# Fitting an antibody to ferrous iron transport protein A

How can a binder cover hydrophobic side chains while accommodating the charges beside them? This site on ferrous iron transport protein A, from Erysipelotrichaceae, mixes leucine, isoleucine and phenylalanine with arginine and lysine across helices and strands.

Target sequence: MTTLSTIEIGQTVEVKKLDLDEATALRLQSLGMIIGTKITVLARKGKGTMIIDLRKTRFALGPSITEHIEVEHV

Starting antibody Fv: VH: EVQLLESGGRLVQPGGSLTLSCAASGFTFDDYHMSWLRQAPGKGLEWVSGILGASDFAYYAASVKGRFTISRDNSKNTLYLQMNSLTADDTAVYYCAKDDEDGDIPGYIEYWGQGTLVTVSS VL: DIQMTQSPSTLSASVGDRVNITCRASQSIAYFLAWYQQKPGKAPKFLMYKASNLATGVPSRFSGSGSGTEFTLTISSLQPDDFATYYCQHYFNFPITFGQGTKVEIK

Modelled complex:
């Protein structure tokens, strides 16, 4: 099983599962992340924060979130 | 101790330009998202712009997009806001702000600077 | 955009009173809500995140509750230091927005 937190910069993956509490999952869905969504990893920061591109929206997620997003390489 | 000190606010004419600066200390500047917010005299708070740590990824409120540019110089621990095509609606105290500790965007504001006043008037 | 509406706009109370300030979101924001206190002539001060989690150094007389669309900031026993304007702010999605503020005046 692969989580978003392990994905290298420049790679595009597909969301398979949001293994997060309901409130956090709803927030991610409001930002455009649902099962089947493609995510491209744009950058990383030293504290594990990942900058992602999702449906032409860019935002940042910390490791407490990215460790619980299951993805599949495309 | 986190410290944020804004400067550069002054009186400008409509259509003018101005650059605000924010000197930051007391934290690892590169690791944190930074924001500008503003408050018109006697009014509420409005988020203006944000910028991610060591990257050029910037976000803008619709009211300022295309006119304002946020930037940072991580070697100087300094945040900037370039403001162009100013109108009376841009009159406000501008606050430099450090976003939440976890670095999520969107987020909440842990620390605020003292503010710098920009007045746009003939 | 999510609109945040506070009530009342102004509230007058005496020292020792229990004060409730309401914040309503135009759509569900789950618990992604922060509160700020601002005294005249000063920058806002961070009070709470996740609707109810107090920031470091905030007195225990402050509490928050709610989720979804309705939230409440409570001051259990108003002190002179609590005269201020209070703002709620959502951080559920873009853009982040603030309520219009609630001014608490001491009688």
């Amino acid at each position: 099983m692969t989580t978003l937190s392990t994905i290298e910069i420049g790679q595009t993956v597909e969301v398979k599962k949001l293994d997060l509490d309901e409130a956090t999952a709803l927030r991610l869905q409001s930002l455009g992340m649902i099962i089947g969504t493609k995510i491209t990893v744009l950058a990383r920061k030293g504290k594990g924060t990942m900058i992602i591109d999702l449906r032409k929206t860019r935002f940042a997620l910390g490791p407490s979130i990215t460790e619980h997003i299951e993805v599949e390489h495309v | 101790e986190v410290q944020l000190l804004e400067s550069g606010g002054r009186l400008v004419q409509p259509g003018g330009s101005l650059t605000l600066s924010c000197a930051a200390s007391g934290f690892t500047f590169d690791d944190y998202h930074m924001s500008w917010l503003r408050q018109a005299p006697g009014k509420g708070l409005e988020w203006v712009s944000g910028i991610l740590g060591a990257s050029d990824f910037a976000y803008y409120a619709a009211s300022v997009k295309g006119r304002f540019t946020i930037s940072r110089d991580n070697s100087k621990n300094t945040l900037y806001l370039q403001m162009n095509s100013l109108t009376a609606d841009d009159t406000a105290v501008y606050y430099c702000a450090k976003d939440d500790e976890d670095g999520d965007i969107p987020g909440y504001i842990e620390y605020w600077g003292q503010g710098t006043l920009v007045t746009v008037s003939s | 955009d999510i609109q945040m509406t506070q009530s009342p706009s102004t509230l007058s109370a005496s020292v020792g009173d229990r004060v409730n300030i309401t914040c309503r979101a135009s759509q569900s924001i789950a618990y992604f809500l922060a509160w700020y206190q601002q005294k005249p002539g000063k920058a806002p001060k961070f009070l709470m995140y996740k609707a109810s989690n107090l920031a470091t150094g905030v007195p225990s007389r402050f509490s928050g509750s709610g989720s979804g669309t309705e939230f409440t900031l409570t001051i259990s026993s108003l002190q002179p230091d609590d005269f201020a304007t209070y703002y709620c702010q959502h951080y559920f999605n873009f853009p982040i927005t603030f309520g219009q503020g609630t001014k608490v005046e001491i009688k």

Every structure and binding effect described here comes from a computational model, with nothing measured. Binder residues carry HC (heavy chain) or LC (light chain), and unprefixed residues belong to the target. Numbering is sequential along each chain. Each mutant is compared with the parent sequence, the best design so far.

## 1. HC G53W

Q: What does HC G53W do in CDR-H2?

A: It is predicted to boost binding. Glycine only grazes K45, whereas tryptophan lies against strand residues A43, R44, K45, T49 and I51. Its broad ring probably covers surface that glycine leaves open. The mutation joins the parent sequence.

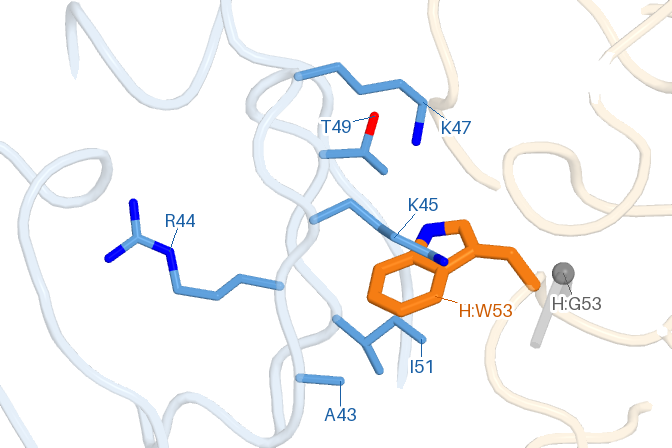
HC G53W, with the old side chain in gray, the new one in orange, and target residues including A43, R44, K45, T49 and I51 in blue. Here and below, any dashes link polar atoms that lie close in one sampled model; some don't hold up in repeat predictions, and the text doesn't count them.

## 2. HC W53L/I105P

Q: How does HC W53L/I105P fare across CDR-H2 and CDR-H3?

A: It comes out behind in the prediction. Leucine reaches only K45 and I51. Proline touches R27 and L31 but lacks isoleucine's backbone hydrogen bond with A60, and the HC D104 salt bridge to R27 disappears. Either mutation could be responsible, and neither is kept.

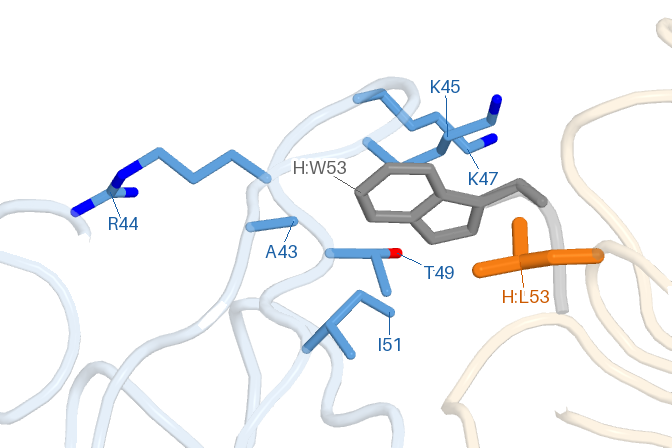
HC W53L with target residues A43, R44, K45, T49 and I51.

## 3. HC G103D

Q: What follows when HC G103D adds an acid to CDR-H3?

A: Predicted affinity is about the same, so glycine stays. Aspartate rests against T49, which glycine only brushes, while HC D104 loses its salt bridge to R27. The gain and loss may cancel.

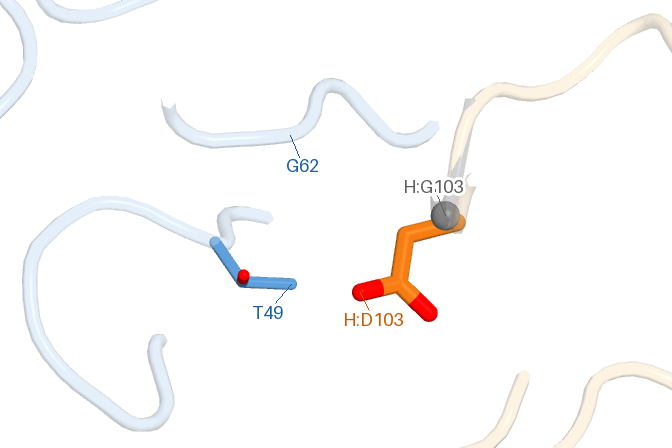
HC G103D beside target residues T49 and G62.

## 4. HC I105P

Q: What does HC I105P do alone?

A: This mutant is less likely to bind, by the model, and is set aside. Proline still touches A60, but the backbone hydrogen bond goes, consistent with its lack of an amide hydrogen. HC D104 also loses its R27 salt bridge, and LC F94 its contacts with L31 and F59, so the cost may extend beyond the loop.

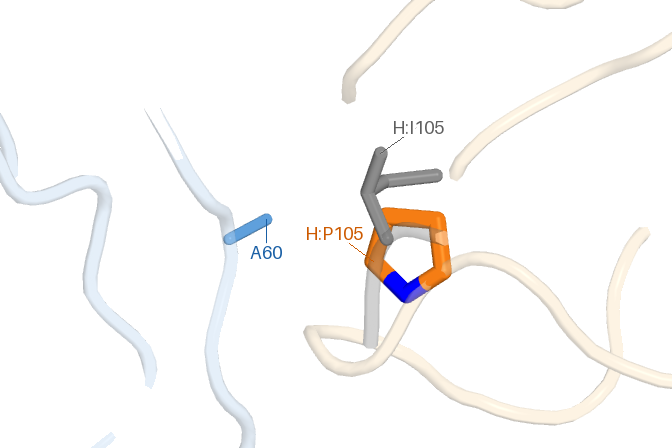
HC I105P beside target residue A60.

## 5. HC Y59H/P106V

Q: What comes of HC Y59H/P106V, in CDR-H2 and CDR-H3?

A: Predicted affinity is higher, and both mutations are carried forward. Histidine keeps tyrosine's hydrogen bond to the R58 backbone but not the one to F59. Valine keeps proline's backbone bond to R27 but gives up L31.

Nearby, HC L52 gains contact with F59, HC I105 with R27, and HC D104 with I65, although its R27 salt bridge goes. The loops may settle into a better fit, but neither mutation can be credited alone.

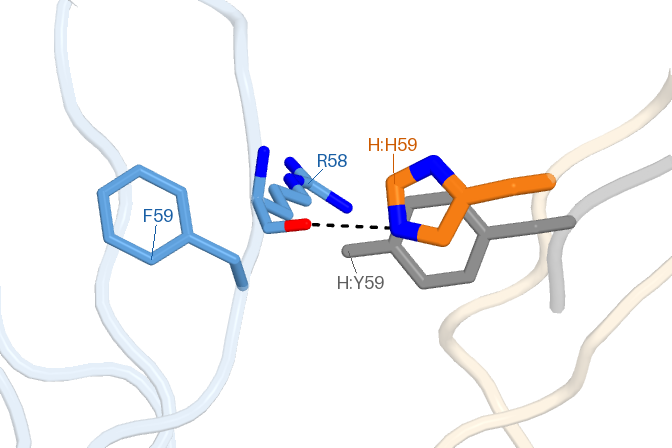
HC Y59H with target residues R58 and F59.

## 6. LC F32W

Q: How does LC F32W, a larger ring in CDR-L1, compare?

A: The prediction is essentially level, and the parent sequence stands. Tryptophan retains phenylalanine's contacts with helix residues A23 and R27, adding T24 and a hydrogen bond to the A23 backbone. The contacts do not explain why these additions bring no benefit.

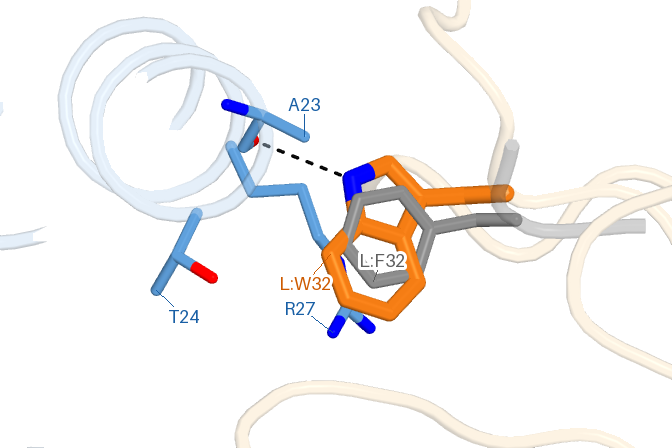
LC F32W with target residues A23, T24 and R27.

## 7. HC Y32G

Q: What happens when HC Y32G removes a CDR-H1 side chain?

A: The mutation is predicted to diminish binding and is dropped. Tyrosine only skims K45, and glycine makes no lasting contact. In CDR-H3, HC D104 regains its R27 salt bridge but loses G62 and I65, while HC I105 loses R27. The ring may therefore help position the neighbouring loop.

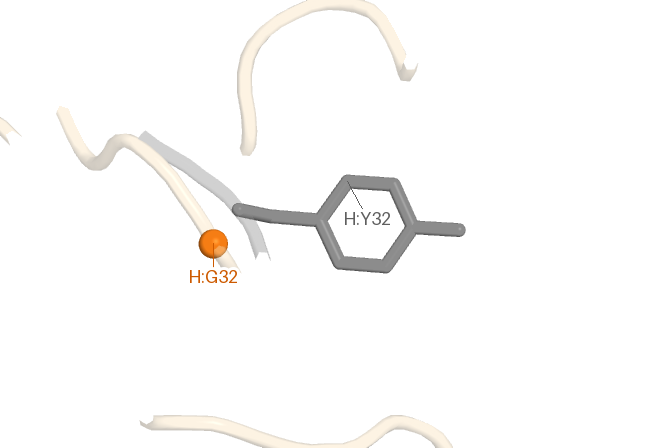
HC Y32G, with no target residue near enough to draw.

## 8. HC L52N

Q: What is the effect of HC L52N in CDR-H2?

A: The mutant is far less likely to bind, by the model, so leucine remains. Leucine sits against I51 and F59, a hydrophobic patch that plausibly suits a polar amide poorly. The model cannot place the mutant reliably, leaving its contacts unknown.

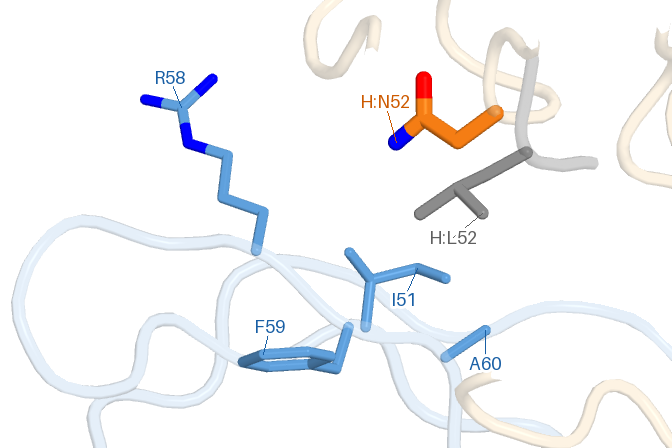
HC L52N with target residues I51, R58, F59 and A60.

## 9. HC L52V/D104Q

Q: Where does HC L52V/D104Q land?

A: It comes out far behind in the prediction and is discarded. The shorter valine keeps I51 but misses F59. Glutamine still contacts R27 and I65 but lacks aspartate's hydrogen bond to the G62 backbone. HC D31 also loses a salt bridge to K45. The mutations' separate costs cannot be resolved.

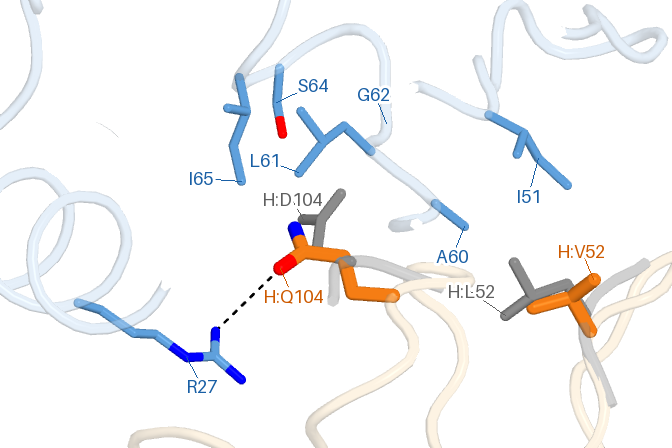
HC L52V/D104Q with target residues including R27, I51, G62 and I65.

## 10. LC F94L

Q: How does LC F94L fare in CDR-L3?

A: Predicted affinity is lower, and phenylalanine is retained. Its ring lies against target F59, whereas leucine merely brushes L31. Hydrophobic character alone seems insufficient without the ring's reach or shape.

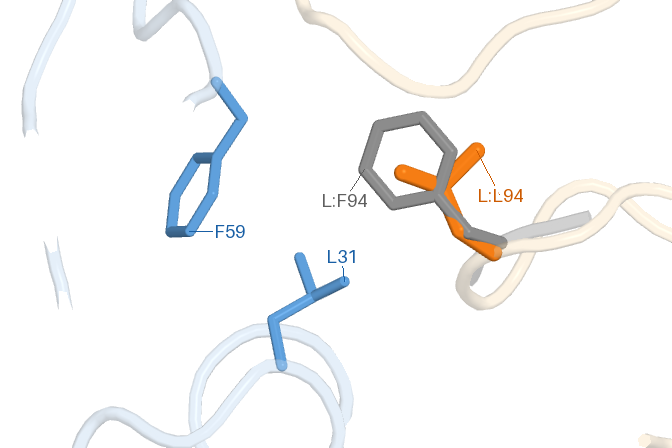
LC F94L with target residues L31 and F59.

## 11. LC F32H/F92W

Q: What results when LC F32H/F92W changes rings in CDR-L1 and CDR-L3?

A: The pair is predicted to diminish binding greatly and is not kept. Histidine gains a hydrogen bond to R27 but loses A23. Tryptophan keeps L26 and R27 and exchanges packing against S30 for a hydrogen bond. Elsewhere, HC D104 loses G62 and LC F94 loses F59. The new polar bonds apparently fail to offset these losses.

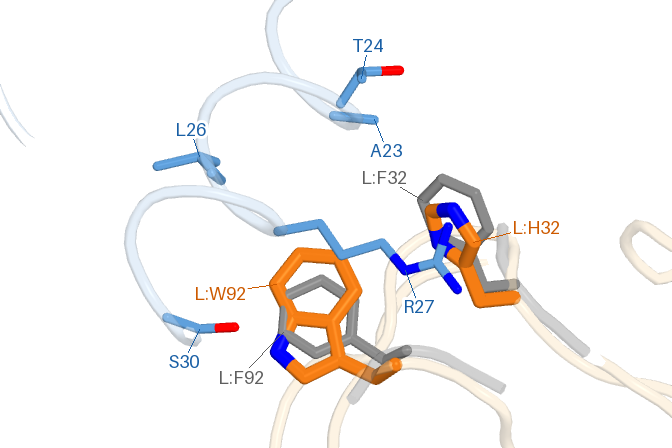
LC F32H/F92W with target residues A23, T24, L26, R27 and S30.

## 12. HC D31F

Q: What does HC D31F do in CDR-H1?

A: Predicted affinity is much lower, so aspartate stays. It holds K45 through a salt bridge and a backbone hydrogen bond, while phenylalanine simply leans on the lysine. Charge pairing probably matters here, though contacts with G62, I65 and F59 are also lost elsewhere.

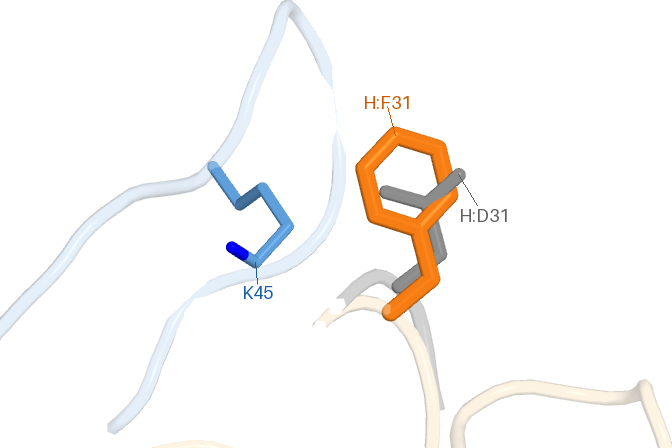
HC D31F beside target residue K45.

## 13. HC D104E

Q: How does HC D104E, a longer acid in CDR-H3, compare?

A: It falls behind the parent sequence in the prediction and is dropped. Glutamate keeps the hydrogen bond to G62 and lies against L61 and G62, but loses the I65 contact and a backbone bond to R27. With charge unchanged, length is the likely problem.

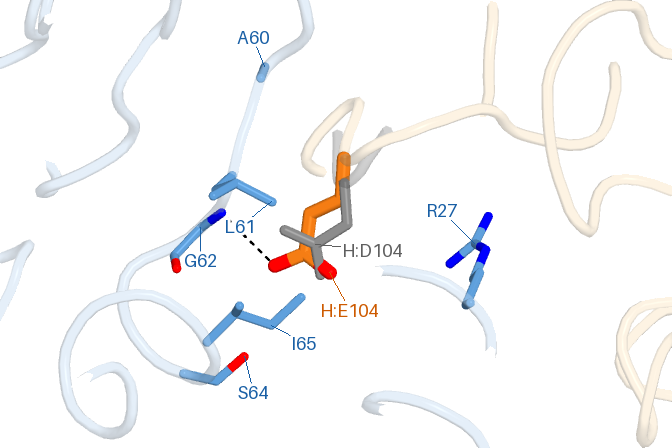
HC D104E with target residues including R27, L61, G62 and I65.

## 14. HC I105P

Q: What does HC I105P do now that the parent sequence carries HC Y59H/P106V?

A: It comes out ahead in the prediction and is adopted. Proline gives up L28 and the A60 backbone bond but keeps R27, L31, F59 and L61. HC D102 gains a hydrogen bond to T49, and HC G103 a backbone bond with G62, while HC D104 loses G62 and I65 and LC F94 loses F59.

The same mutation lowers predicted affinity in mutant 4, so context matters. There it creates consecutive prolines; with valine next door, the loop may be freer to form replacement bonds.

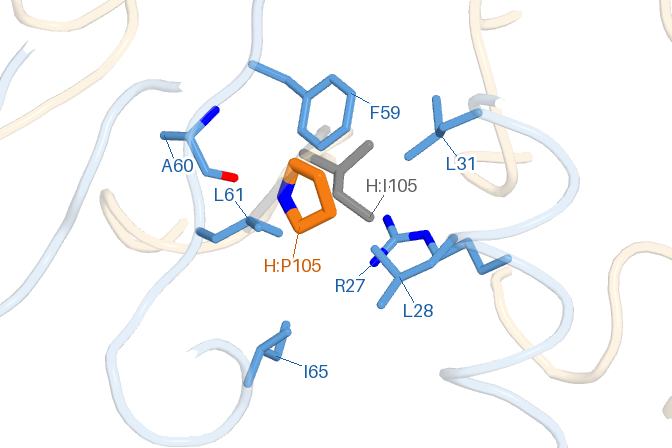
HC I105P with target residues including R27, L31, F59, A60 and L61.

## 15. LC Y91K

Q: What follows from LC Y91K in CDR-L3?

A: By the model, this mutant is much less likely to bind, and tyrosine stays. The backbone hydrogen bond to R27 survives, but lysine brings a positive charge close to that arginine, making repulsion a likely cause. HC D102 also loses T49, and HC V106 loses L31.

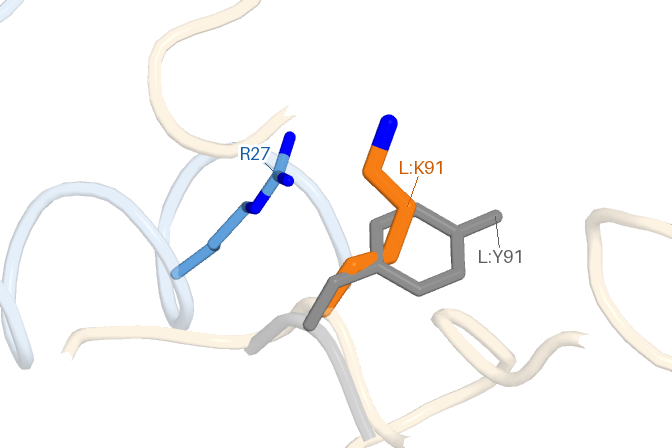
LC Y91K beside target residue R27.

## 16. LC F32Q/F92K

Q: How does LC F32Q/F92K fare?

A: It trails far behind in the prediction, and the parent sequence is unchanged. The phenylalanines together cover A23, L26, R27 and S30, while the mutant has no dependable modelled position. Lost ring packing and a positive charge near R27 are both plausible causes.

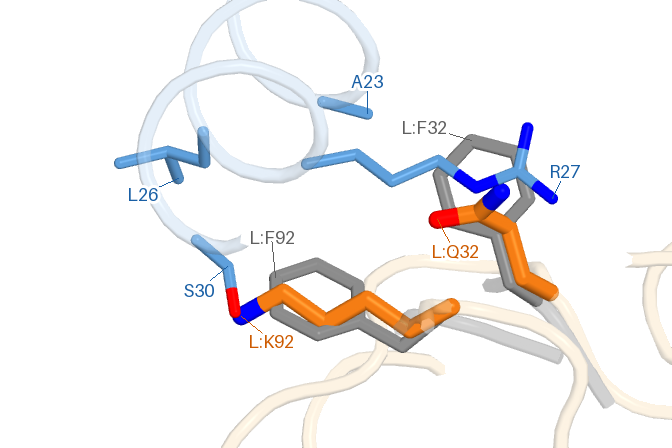
LC F32Q/F92K overlaid on the parent sequence's pose, with target residues A23, L26, R27 and S30.

## 17. HC D56Y/P105Q

Q: What is the effect of HC D56Y/P105Q, in CDR-H2 and CDR-H3?

A: Predicted affinity is far lower, and neither mutation is kept. Aspartate only grazes R58, and tyrosine finds no stable partner. Glutamine hydrogen-bonds to the A60 backbone but loses proline's contacts with R27, L31 and L61. The bonds from HC H59 to R58 and HC D102 to T49 also go. Lost packing may matter, but the tyrosine could contribute too.

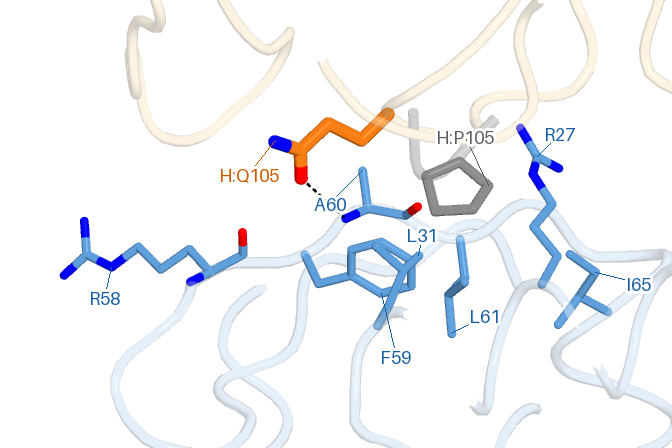
HC P105Q with target residues including R27, L31, F59, A60 and L61.

## What the target wants

The best design carries HC G53W/Y59H/I105P/P106V. Its predicted affinity is far higher than the starting design's, and its interface is modelled with confidence.

Final sequence: VH: EVQLLESGGRLVQPGGSLTLSCAASGFTFDDYHMSWLRQAPGKGLEWVSGILWASDFAHYAASVKGRFTISRDNSKNTLYLQMNSLTADDTAVYYCAKDDEDGDPVGYIEYWGQGTLVTVSS VL: DIQMTQSPSTLSASVGDRVNITCRASQSIAYFLAWYQQKPGKAPKFLMYKASNLATGVPSRFSGSGSGTEFTLTISSLQPDDFATYYCQHYFNFPITFGQGTKVEIK

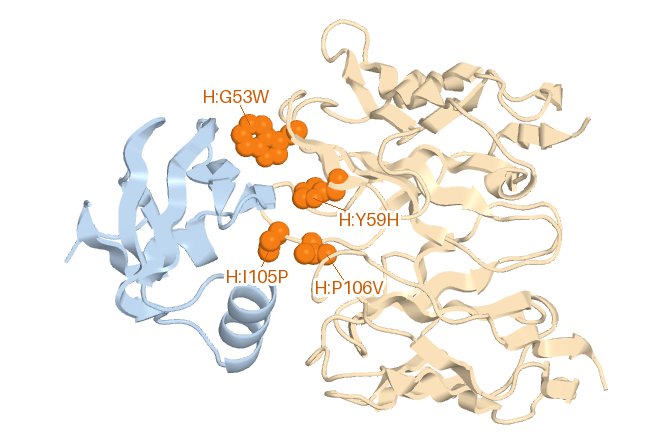
The final complex, with the target in pale blue, the binder in pale orange and the mutated side chains as orange spheres.

On the strands, the predictions favor a broad ring at HC 53 spanning A43 to K45, T49 and I51. Beside it, HC L52 covers I51 and F59, HC F57 reaches L42, and HC H59 bonds to the R58 backbone. An acid at HC 31 pairs with K45.

In CDR-H3, they favor aspartate at HC 104, which forms a salt bridge with R27 in the final design, and compact hydrophobic packing at HC 105 against R27, L31, F59 and L61. Proline there is favored only after HC Y59H/P106V. HC D102 and HC G103 add hydrogen bonds to T49 and G62.

Along the helix, they favor rings at LC 32, 92 and 94. Phenylalanine serves at each, and tryptophan is tolerated at LC 32.

The predictions argue against positive charge near R27, a polar amide at HC 52, a longer acid at HC 104, and removing HC Y32, which seems to matter despite making little contact with the target.